# Side-chain changes in a nanobody designed against toxin HicA

The target is toxin HicA from Candidatus Buchananbacteria: MGHYANVKSKKFIRFLKALANKNPDLELSGGGRHPYKLACIHNGESIPIPSGHAEINKHIVKDIKDYLVEWGICSEEYFDNSV

The starting nanobody, numbered sequentially like the target, is: EVQLVESGGGLVQPGGSLRLSCTASGMISDRNIMGWYRQAPGNQRELAATIWSSGGIDYADSVKGRFTISRDKNTVYLQMNSLKPEDTAVYYCHLILLPRGRPSIEYWGQGTQVTVSS

Predicted complex (target, then binder):
């Protein structure tokens, strides 16, 4: 399937901000002059979020989804309906 | 401990090409991100390109179509074509380890000079 084709960076960041705002176990840091980073409070894992392009590579979007699902932040269905 | 060994910089005329390489040695987690940042005098260090162990690639808009990033396990390459004077910078190899159950760990190379001048 063509999942996550044409994911816009600004829209994706807005989604992540909203997700972190309602989920206390998810931290989104950075912005402005700093790269965004997504972190899970419980297991200490973190991943960078690309910001060098208008769109985000689909494999990176899938990796980020897989982390969020593994971390228990959202379901795959919720992510797919929101992205 | 992880070490990054860079090579491939130098002086080139506008329109020319260079290929940078960087090898990471030591304990490298299966999930990781390698790439290149660059810093011109008086500027902040900025992304040029990254490649994730999953195969995902990200380029800065300023280099897209002219630079190609690739990797072979723990060695990352940056093929820089159609070089312009504004590409003149110190290029830094960058590695982010994404170990399971632990915070990400960031490493930087010492930097290699790329100069594009007539």
């Amino acid at each position: 399937m063509g999942h996550y084709a044409n994911v816009k960076s600004k829209k994706f960041i807005r989604f992540l901000k909203a997700l972190a705002n309602k989920n206390p176990d998810l931290e989104l840091s950075g912005g402005g002059r700093h790269p965004y980073k997504l972190a899970c409070i419980h297991n200490g894992e973190s991943i960078p979020i690309p910001s060098g392009h208008a769109e985000i590579n689909k494999h990176i979007v899938k990796d980020i989804k897989d982390y969020l699902v593994e971390w228990g932040i959202c379901s795959e269905e919720y992510f797919d309906n929101s992205v | 401990e992880v070490q990054l060994v860079e090579s491939g910089g130098g002086l080139v005329q506008p329109g020319g090409s260079l290929r940078l390489s960087c090898t990471a040695s030591g304990m490298i987690s299966d999930r990781n991100i390698m790439g290149w940042y660059r810093q011109a005098p008086g500027n902040q260090r900025e992304l040029a390109a990254t490649i994730w162990s999953s195969g995902g690639i990200d380029y800065a808009d300023s280099v897209k179509g002219r630079f190609t990033i690739s990797r072979d396990k723990n060695t990352v390459y940056l093929q820089m074509n159609s070089l312009k004077p504004e590409d003149t910078a110190v290029y830094y190899c960058h590695l982010i380890l994404l170990p399971r159950g632990r915070p990400s760990i960031e490493y930087w190379g010492q930097g290699t000079q790329v100069t594009v001048s007539s």

Every structure and binding outcome described here is a computational prediction, not a measurement.

## W52F

Changing W52 in the nanobody's CDR2 gives a far poorer predicted binder than the parent sequence, the best design so far. Tryptophan lies against target P48, I60 and D63, whereas the phenylalanine design cannot be placed reliably on HicA. The smaller ring probably covers too little of this surface, and W52 stays.

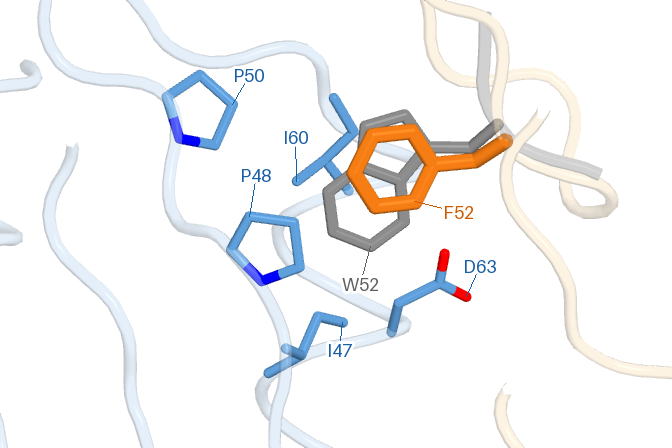
W52F near target P48, I60 and D63, with the old side chain gray, the new one orange and target residues blue. The close-ups each come from a single predicted structure, whose polar contacts are dashed; the discussion ignores those that don't recur across predictions.

## P103I

Predicted affinity falls with P103I in CDR3. Proline only grazes target G44 and S46; isoleucine, in a different binding pose, meets target V69 and E70 and forms a backbone hydrogen bond with E70. Proline may matter more for shaping the loop than for touching HicA, and it is retained.

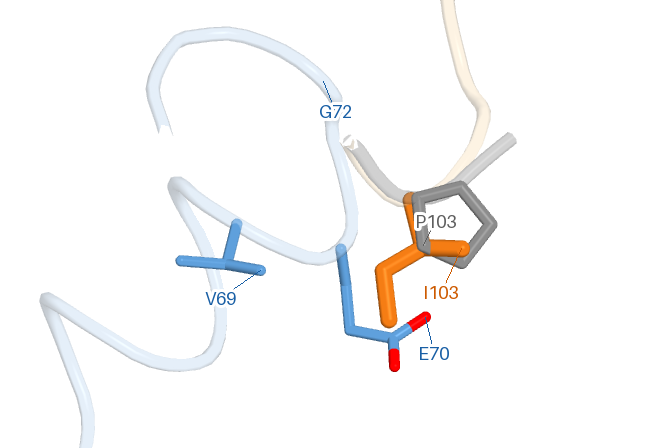
P103I with target V69, E70 and G72, the old binder overlaid on the new pose.

## P99R

P99R, also in CDR3, lowers predicted affinity sharply and is rejected. Proline makes only slight contact with target E45, yet its replacement leaves no convincing complex. Loss of the ring's constraint on the backbone is a plausible cause.

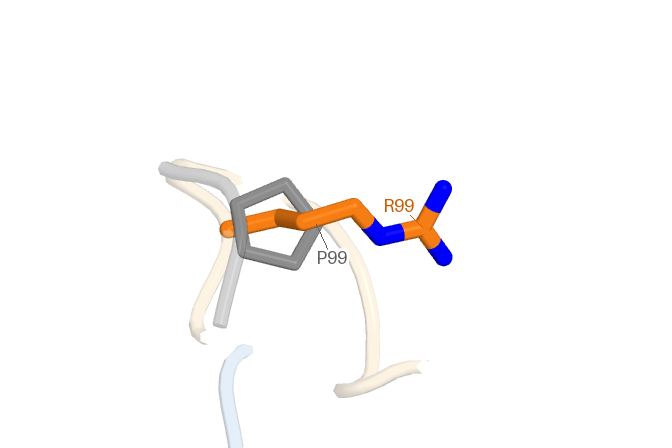
P99R, with no target residue near enough to draw.

## S54P

The S54P design is a much poorer predicted binder. The hydroxyl of this CDR2 serine hydrogen-bonds to target D63. Proline cannot donate that bond and also restricts the backbone, either of which could explain why the binding arrangement becomes uncertain. Serine stays.

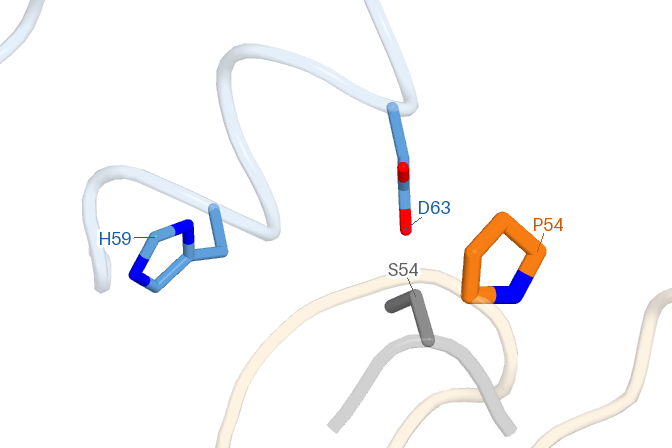
S54P beside target H59 and D63.

## R102G, S104Y and I105L

Together, these CDR3 changes make a better predicted binder, which becomes the parent sequence. Tyrosine 104 gives up serine's side-chain hydrogen bond to target S46 but keeps the backbone one, and it rests against target K37, S46, I47 and P48. A broad ring plausibly suits this stretch of strand. Position 102 remains in light contact around target N43 to E45, and 105 has no lasting contact before or after.

Elsewhere, binder R31 gains a salt bridge to target E70, binder D58 gains a hydrogen bond to target H53, and binder W52 loses its packing against target P48. This design alone cannot divide the credit among the three changes.

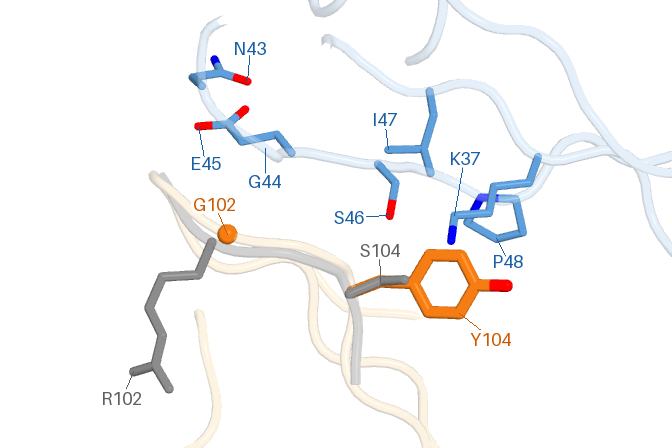
S104Y and R102G alongside target K37 and N43 to P48.

## G56H

Predicted affinity drops steeply with G56H in CDR2, and no dependable pose emerges. Glycine sits lightly against target N57, H59 and I60, where a histidine ring may find no room. Glycine is kept.

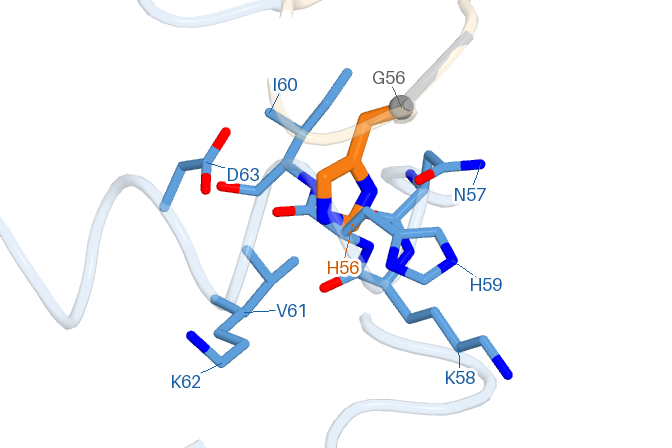
G56H overlaid on the earlier pose, with target N57 to D63.

## Y104E

Y104E in CDR3 yields a poorer predicted binder. The backbone hydrogen bond to target S46 survives, but the ring's contacts with target K37, S46, I47 and P48 disappear, as does the contact between binder I96 and target P48. This suggests that the aromatic surface itself contributes, and tyrosine remains.

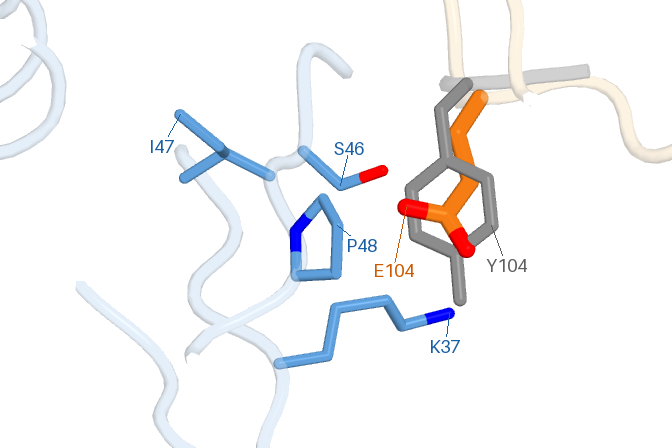
Y104E with target K37, S46, I47 and P48.

## R100M

Predicted affinity is essentially unchanged by R100M in CDR3. Arginine forms a salt bridge with target E70, while methionine merely brushes target E45. The bridge therefore seems dispensable, perhaps because binder R31 also pairs with E70. With no gain, the parent sequence stands.

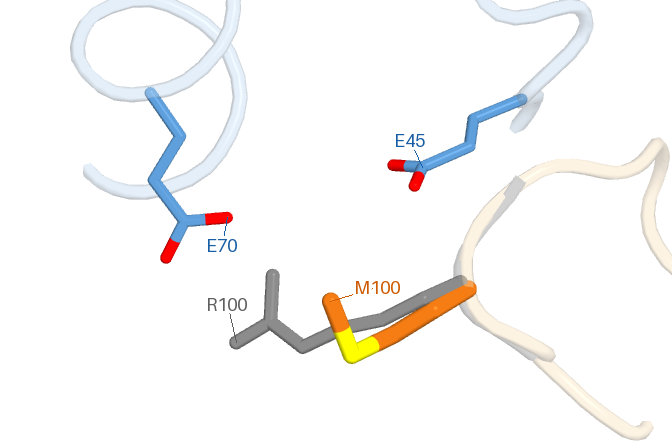
R100M with target E45 and E70.

## R100F

Phenylalanine at the same position makes a far poorer predicted binder, with no trustworthy pose, and is discarded. Losing the bridge to target E70 is an insufficient explanation, since methionine loses it too. The site more likely tolerates a flexible chain better than a rigid ring.

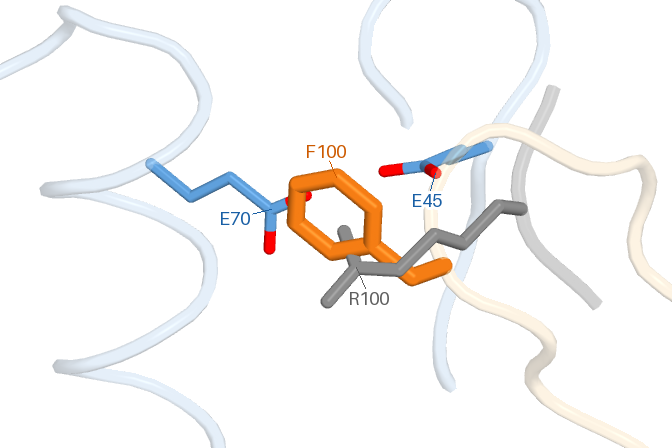
R100F with target E45 and E70.

## Y59T

With Y59T in CDR2, predicted affinity rises, and the change is carried forward. Tyrosine and the smaller threonine both just skim target H53, so the contacts do not explain the gain.

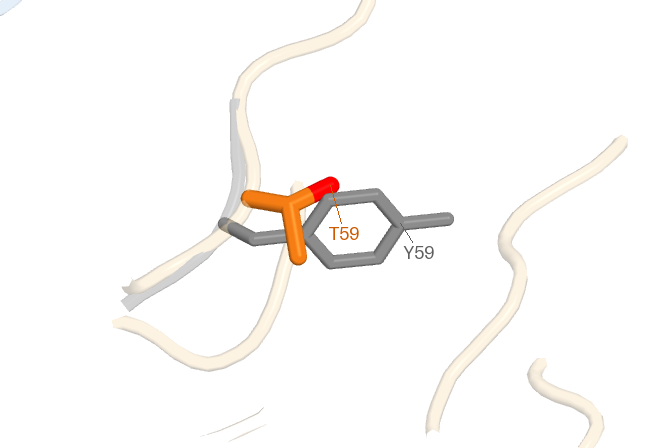
Y59T, with no target residue within drawing range.

## I57A, G102R and Y104S

This combination is a poorer predicted binder and is set aside. In CDR2, alanine preserves the backbone hydrogen bond to target N57. In CDR3, arginine keeps the light contacts of position 102, while serine regains its side-chain bond to target S46 at the cost of tyrosine's packing. The result agrees with Y104E, although the other two changes may contribute.

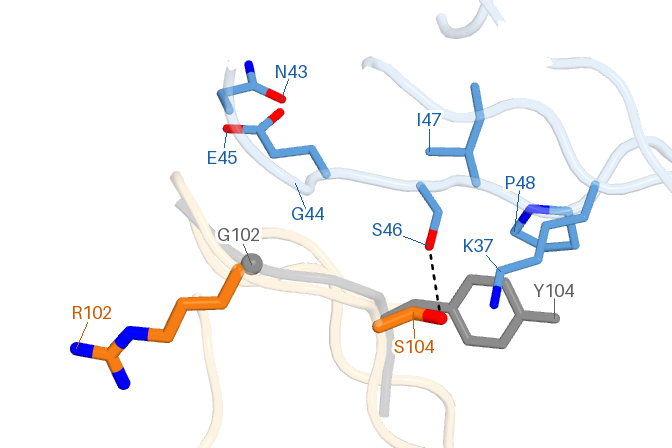
Y104S and G102R alongside target K37 and N43 to P48.

## I57N, P103L and Y104I

Predicted affinity falls a long way with these three changes, and none is kept. They alter the CDR2 residue whose backbone bonds to target N57, a CDR3 proline and the ring covering target K37 and S46 to P48. The resulting complex is too uncertain to interpret, and no single change can be blamed.

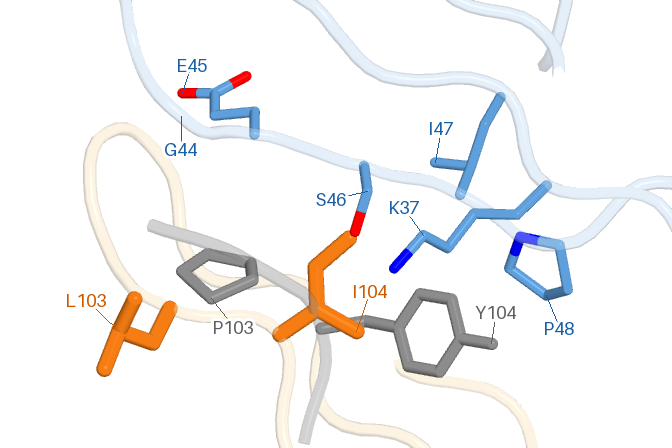
Y104I and P103L overlaid on the earlier pose, with target K37 and G44 to P48.

## D58Y

D58Y in CDR2 produces a much poorer predicted binder. Tyrosine trades aspartate's hydrogen bond to target H53 for packing against target P50 and H53, and the nanobody shifts. Binder K64, L98 and Y104 gain contacts, but binder I33 leaves target P48, and the backbone bonds from binder I57 to target N57 and binder G101 to target E45 break. The ring appears to fit only by displacing the wider interface, so it is rejected.

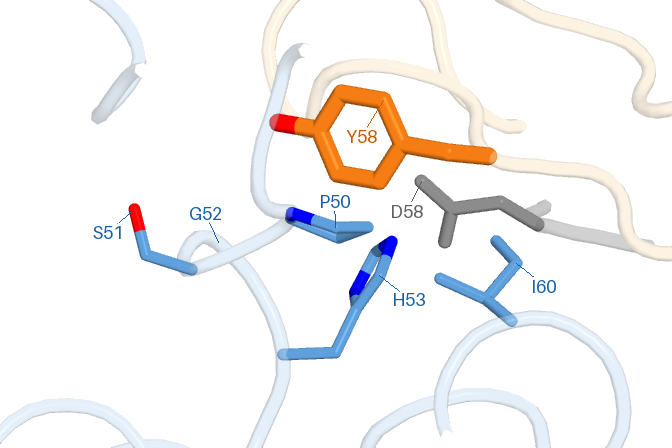
D58Y with target P50 to H53 and I60.

## R31K

The R31K design, changed in CDR1, is about as good a predicted binder as the parent sequence. Arginine lies against target Y67 and forms a salt bridge with target E70; lysine retains only a glancing contact with Y67. Another long, positive side chain apparently suffices without the bridge. Arginine is carried on.

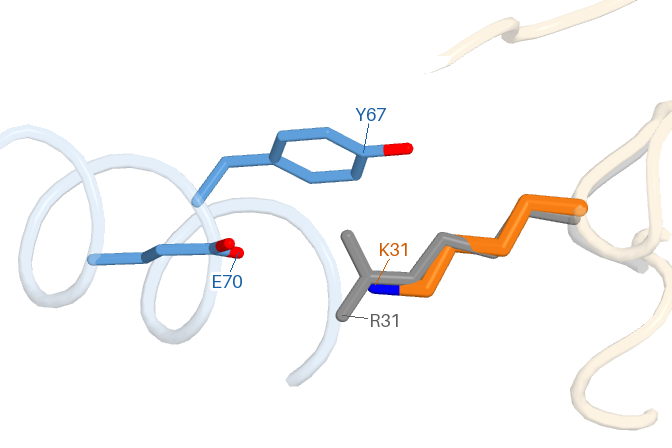
R31K with target Y67 and E70.

## D58Y, T59E and G101A

These changes greatly reduce predicted affinity and are dropped. They replace two CDR2 residues near target H53 and the CDR3 glycine whose backbone bonds to target E45, leaving no credible pose. D58Y is already costly alone, so the effects of the other two remain unknown.

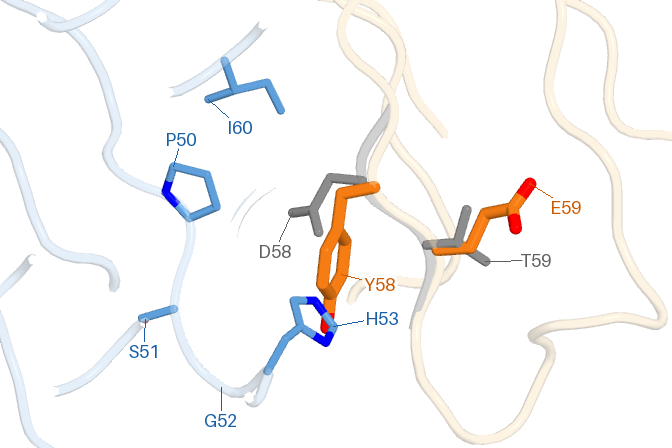
D58Y and T59E overlaid on the earlier pose, with target P50 to H53 and I60.

## L98M

Predicted affinity falls markedly with L98M in CDR3. Leucine nestles against target I47, whereas methionine contacts target I60 instead. Both are hydrophobic, which suggests that leucine's branched shape matters here. It stays.

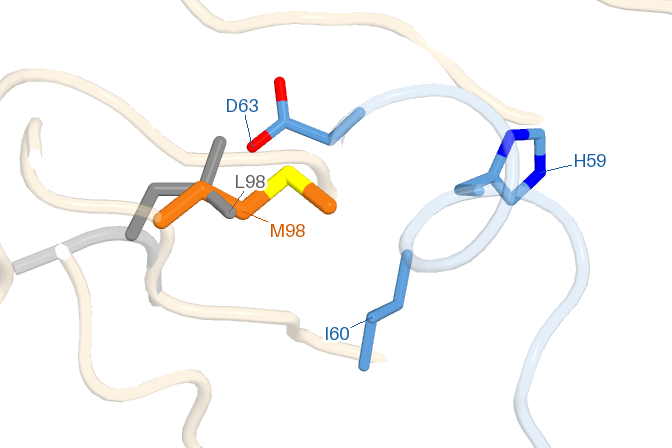
L98M with target H59, I60 and D63, the old binder overlaid on the new pose.

## L98F, G102R and Y104S

This set of CDR3 changes is a far poorer predicted binder, lacks a reliable pose and is not adopted. It removes both the leucine against target I47 and the tyrosine over the same strand. G102R and Y104S are less damaging when combined with I57A, which points toward phenylalanine without isolating it.

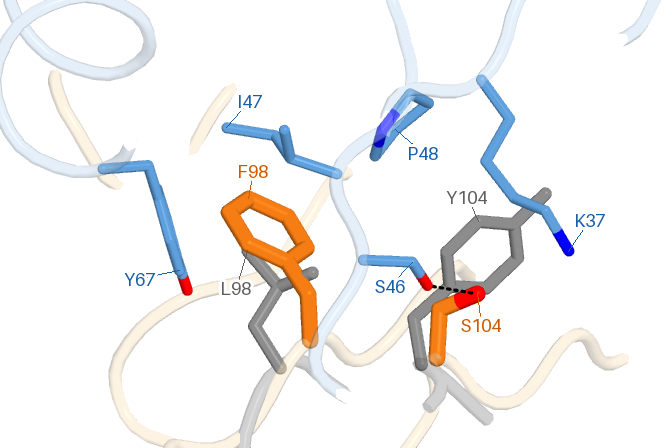
Y104S and L98F with target K37, S46 to P48 and Y67.

## D58M

D58M in CDR2 gives a better predicted binder and becomes the parent sequence. In place of aspartate's hydrogen bond to target H53, methionine fits among target P50, H53, I56, N57 and I60. Its flexible, nonpolar chain can presumably follow a surface that the rigid tyrosine fits poorly.

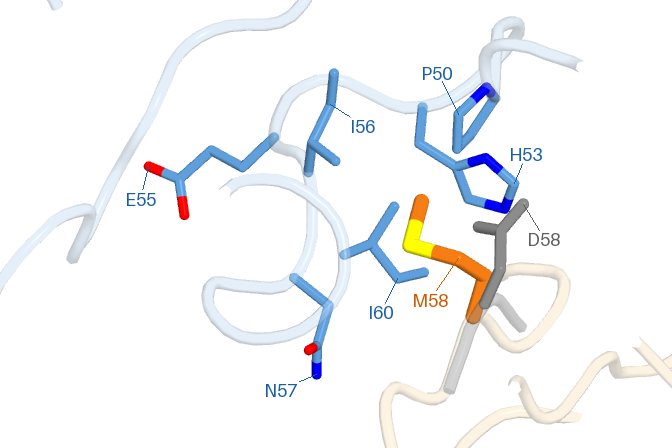
D58M among target P50, H53, I56, N57 and I60.

## R31G

Predicted affinity drops heavily with R31G in CDR1, and arginine is retained. Glycine keeps neither the packing against target Y67 nor the bridge to target E70. Since lysine is tolerated with little contact, the cause may be lost positive charge or a looser loop.

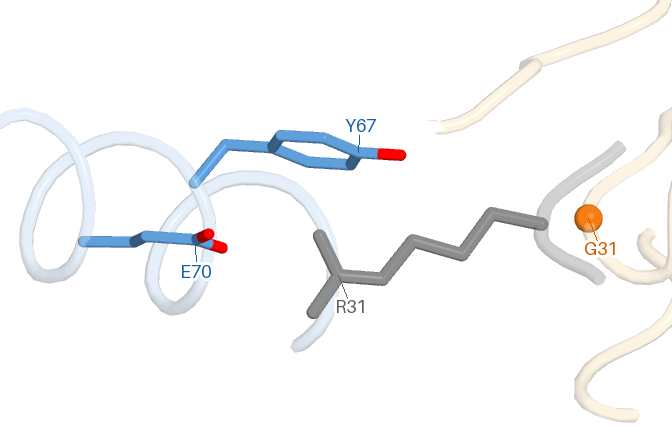
R31G with target Y67 and E70.

## The final design

The best design carries D58M, Y59T, R102G, S104Y and I105L. It is a far better predicted binder than the starting nanobody, and its interface is modelled with confidence.

Its sequence is: EVQLVESGGGLVQPGGSLRLSCTASGMISDRNIMGWYRQAPGNQRELAATIWSSGGIMTADSVKGRFTISRDKNTVYLQMNSLKPEDTAVYYCHLILLPRGGPYLEYWGQGTQVTVSS

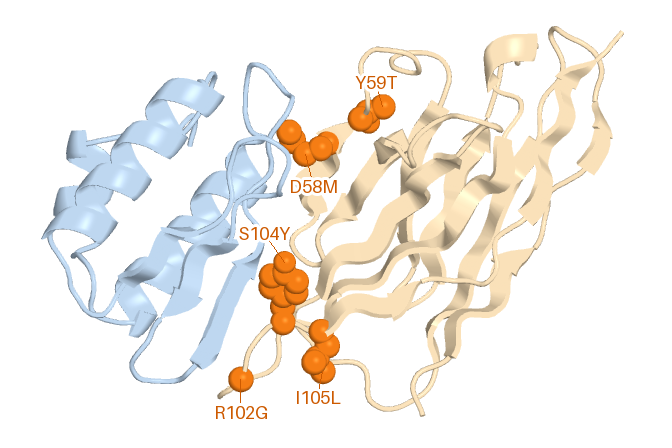
The final complex, with HicA pale blue, the nanobody pale orange and side chains that differ from the start as orange spheres.

## What HicA wants from a binder

The predictions favor well-fitted nonpolar side chains at the heart of the interface. In CDR2, the large ring of W52 covers target I47, P50, I60 and D63, and flexible M58 reaches target P50, H53, I56, N57 and I60. In CDR3, branched L98 meets target I47 and aromatic Y104 lies over target K37 and S46 to P48. Binder I33 and I96 also contact target P48.

Hydrogen bonds accompany this packing, from the binder's S54 to target D63 and from the backbones of binder I57, G101 and Y104 to target N57, E45 and S46, respectively. Near target Y67 and E70, the predictions favor a long, positive residue at binder position 31 and a flexible one at 100, though either salt bridge alone appears expendable. Threonine is preferred to tyrosine at binder position 59, for reasons the contacts do not reveal.

On the binder, the predictions argue against a smaller ring at 52, proline at 54, bulk at 56, aromatic rings at 58 or 100, methionine at 98, glutamate at 104 and glycine at 31. They also favor keeping P99 and P103, which touch little of HicA but probably hold CDR3 in shape.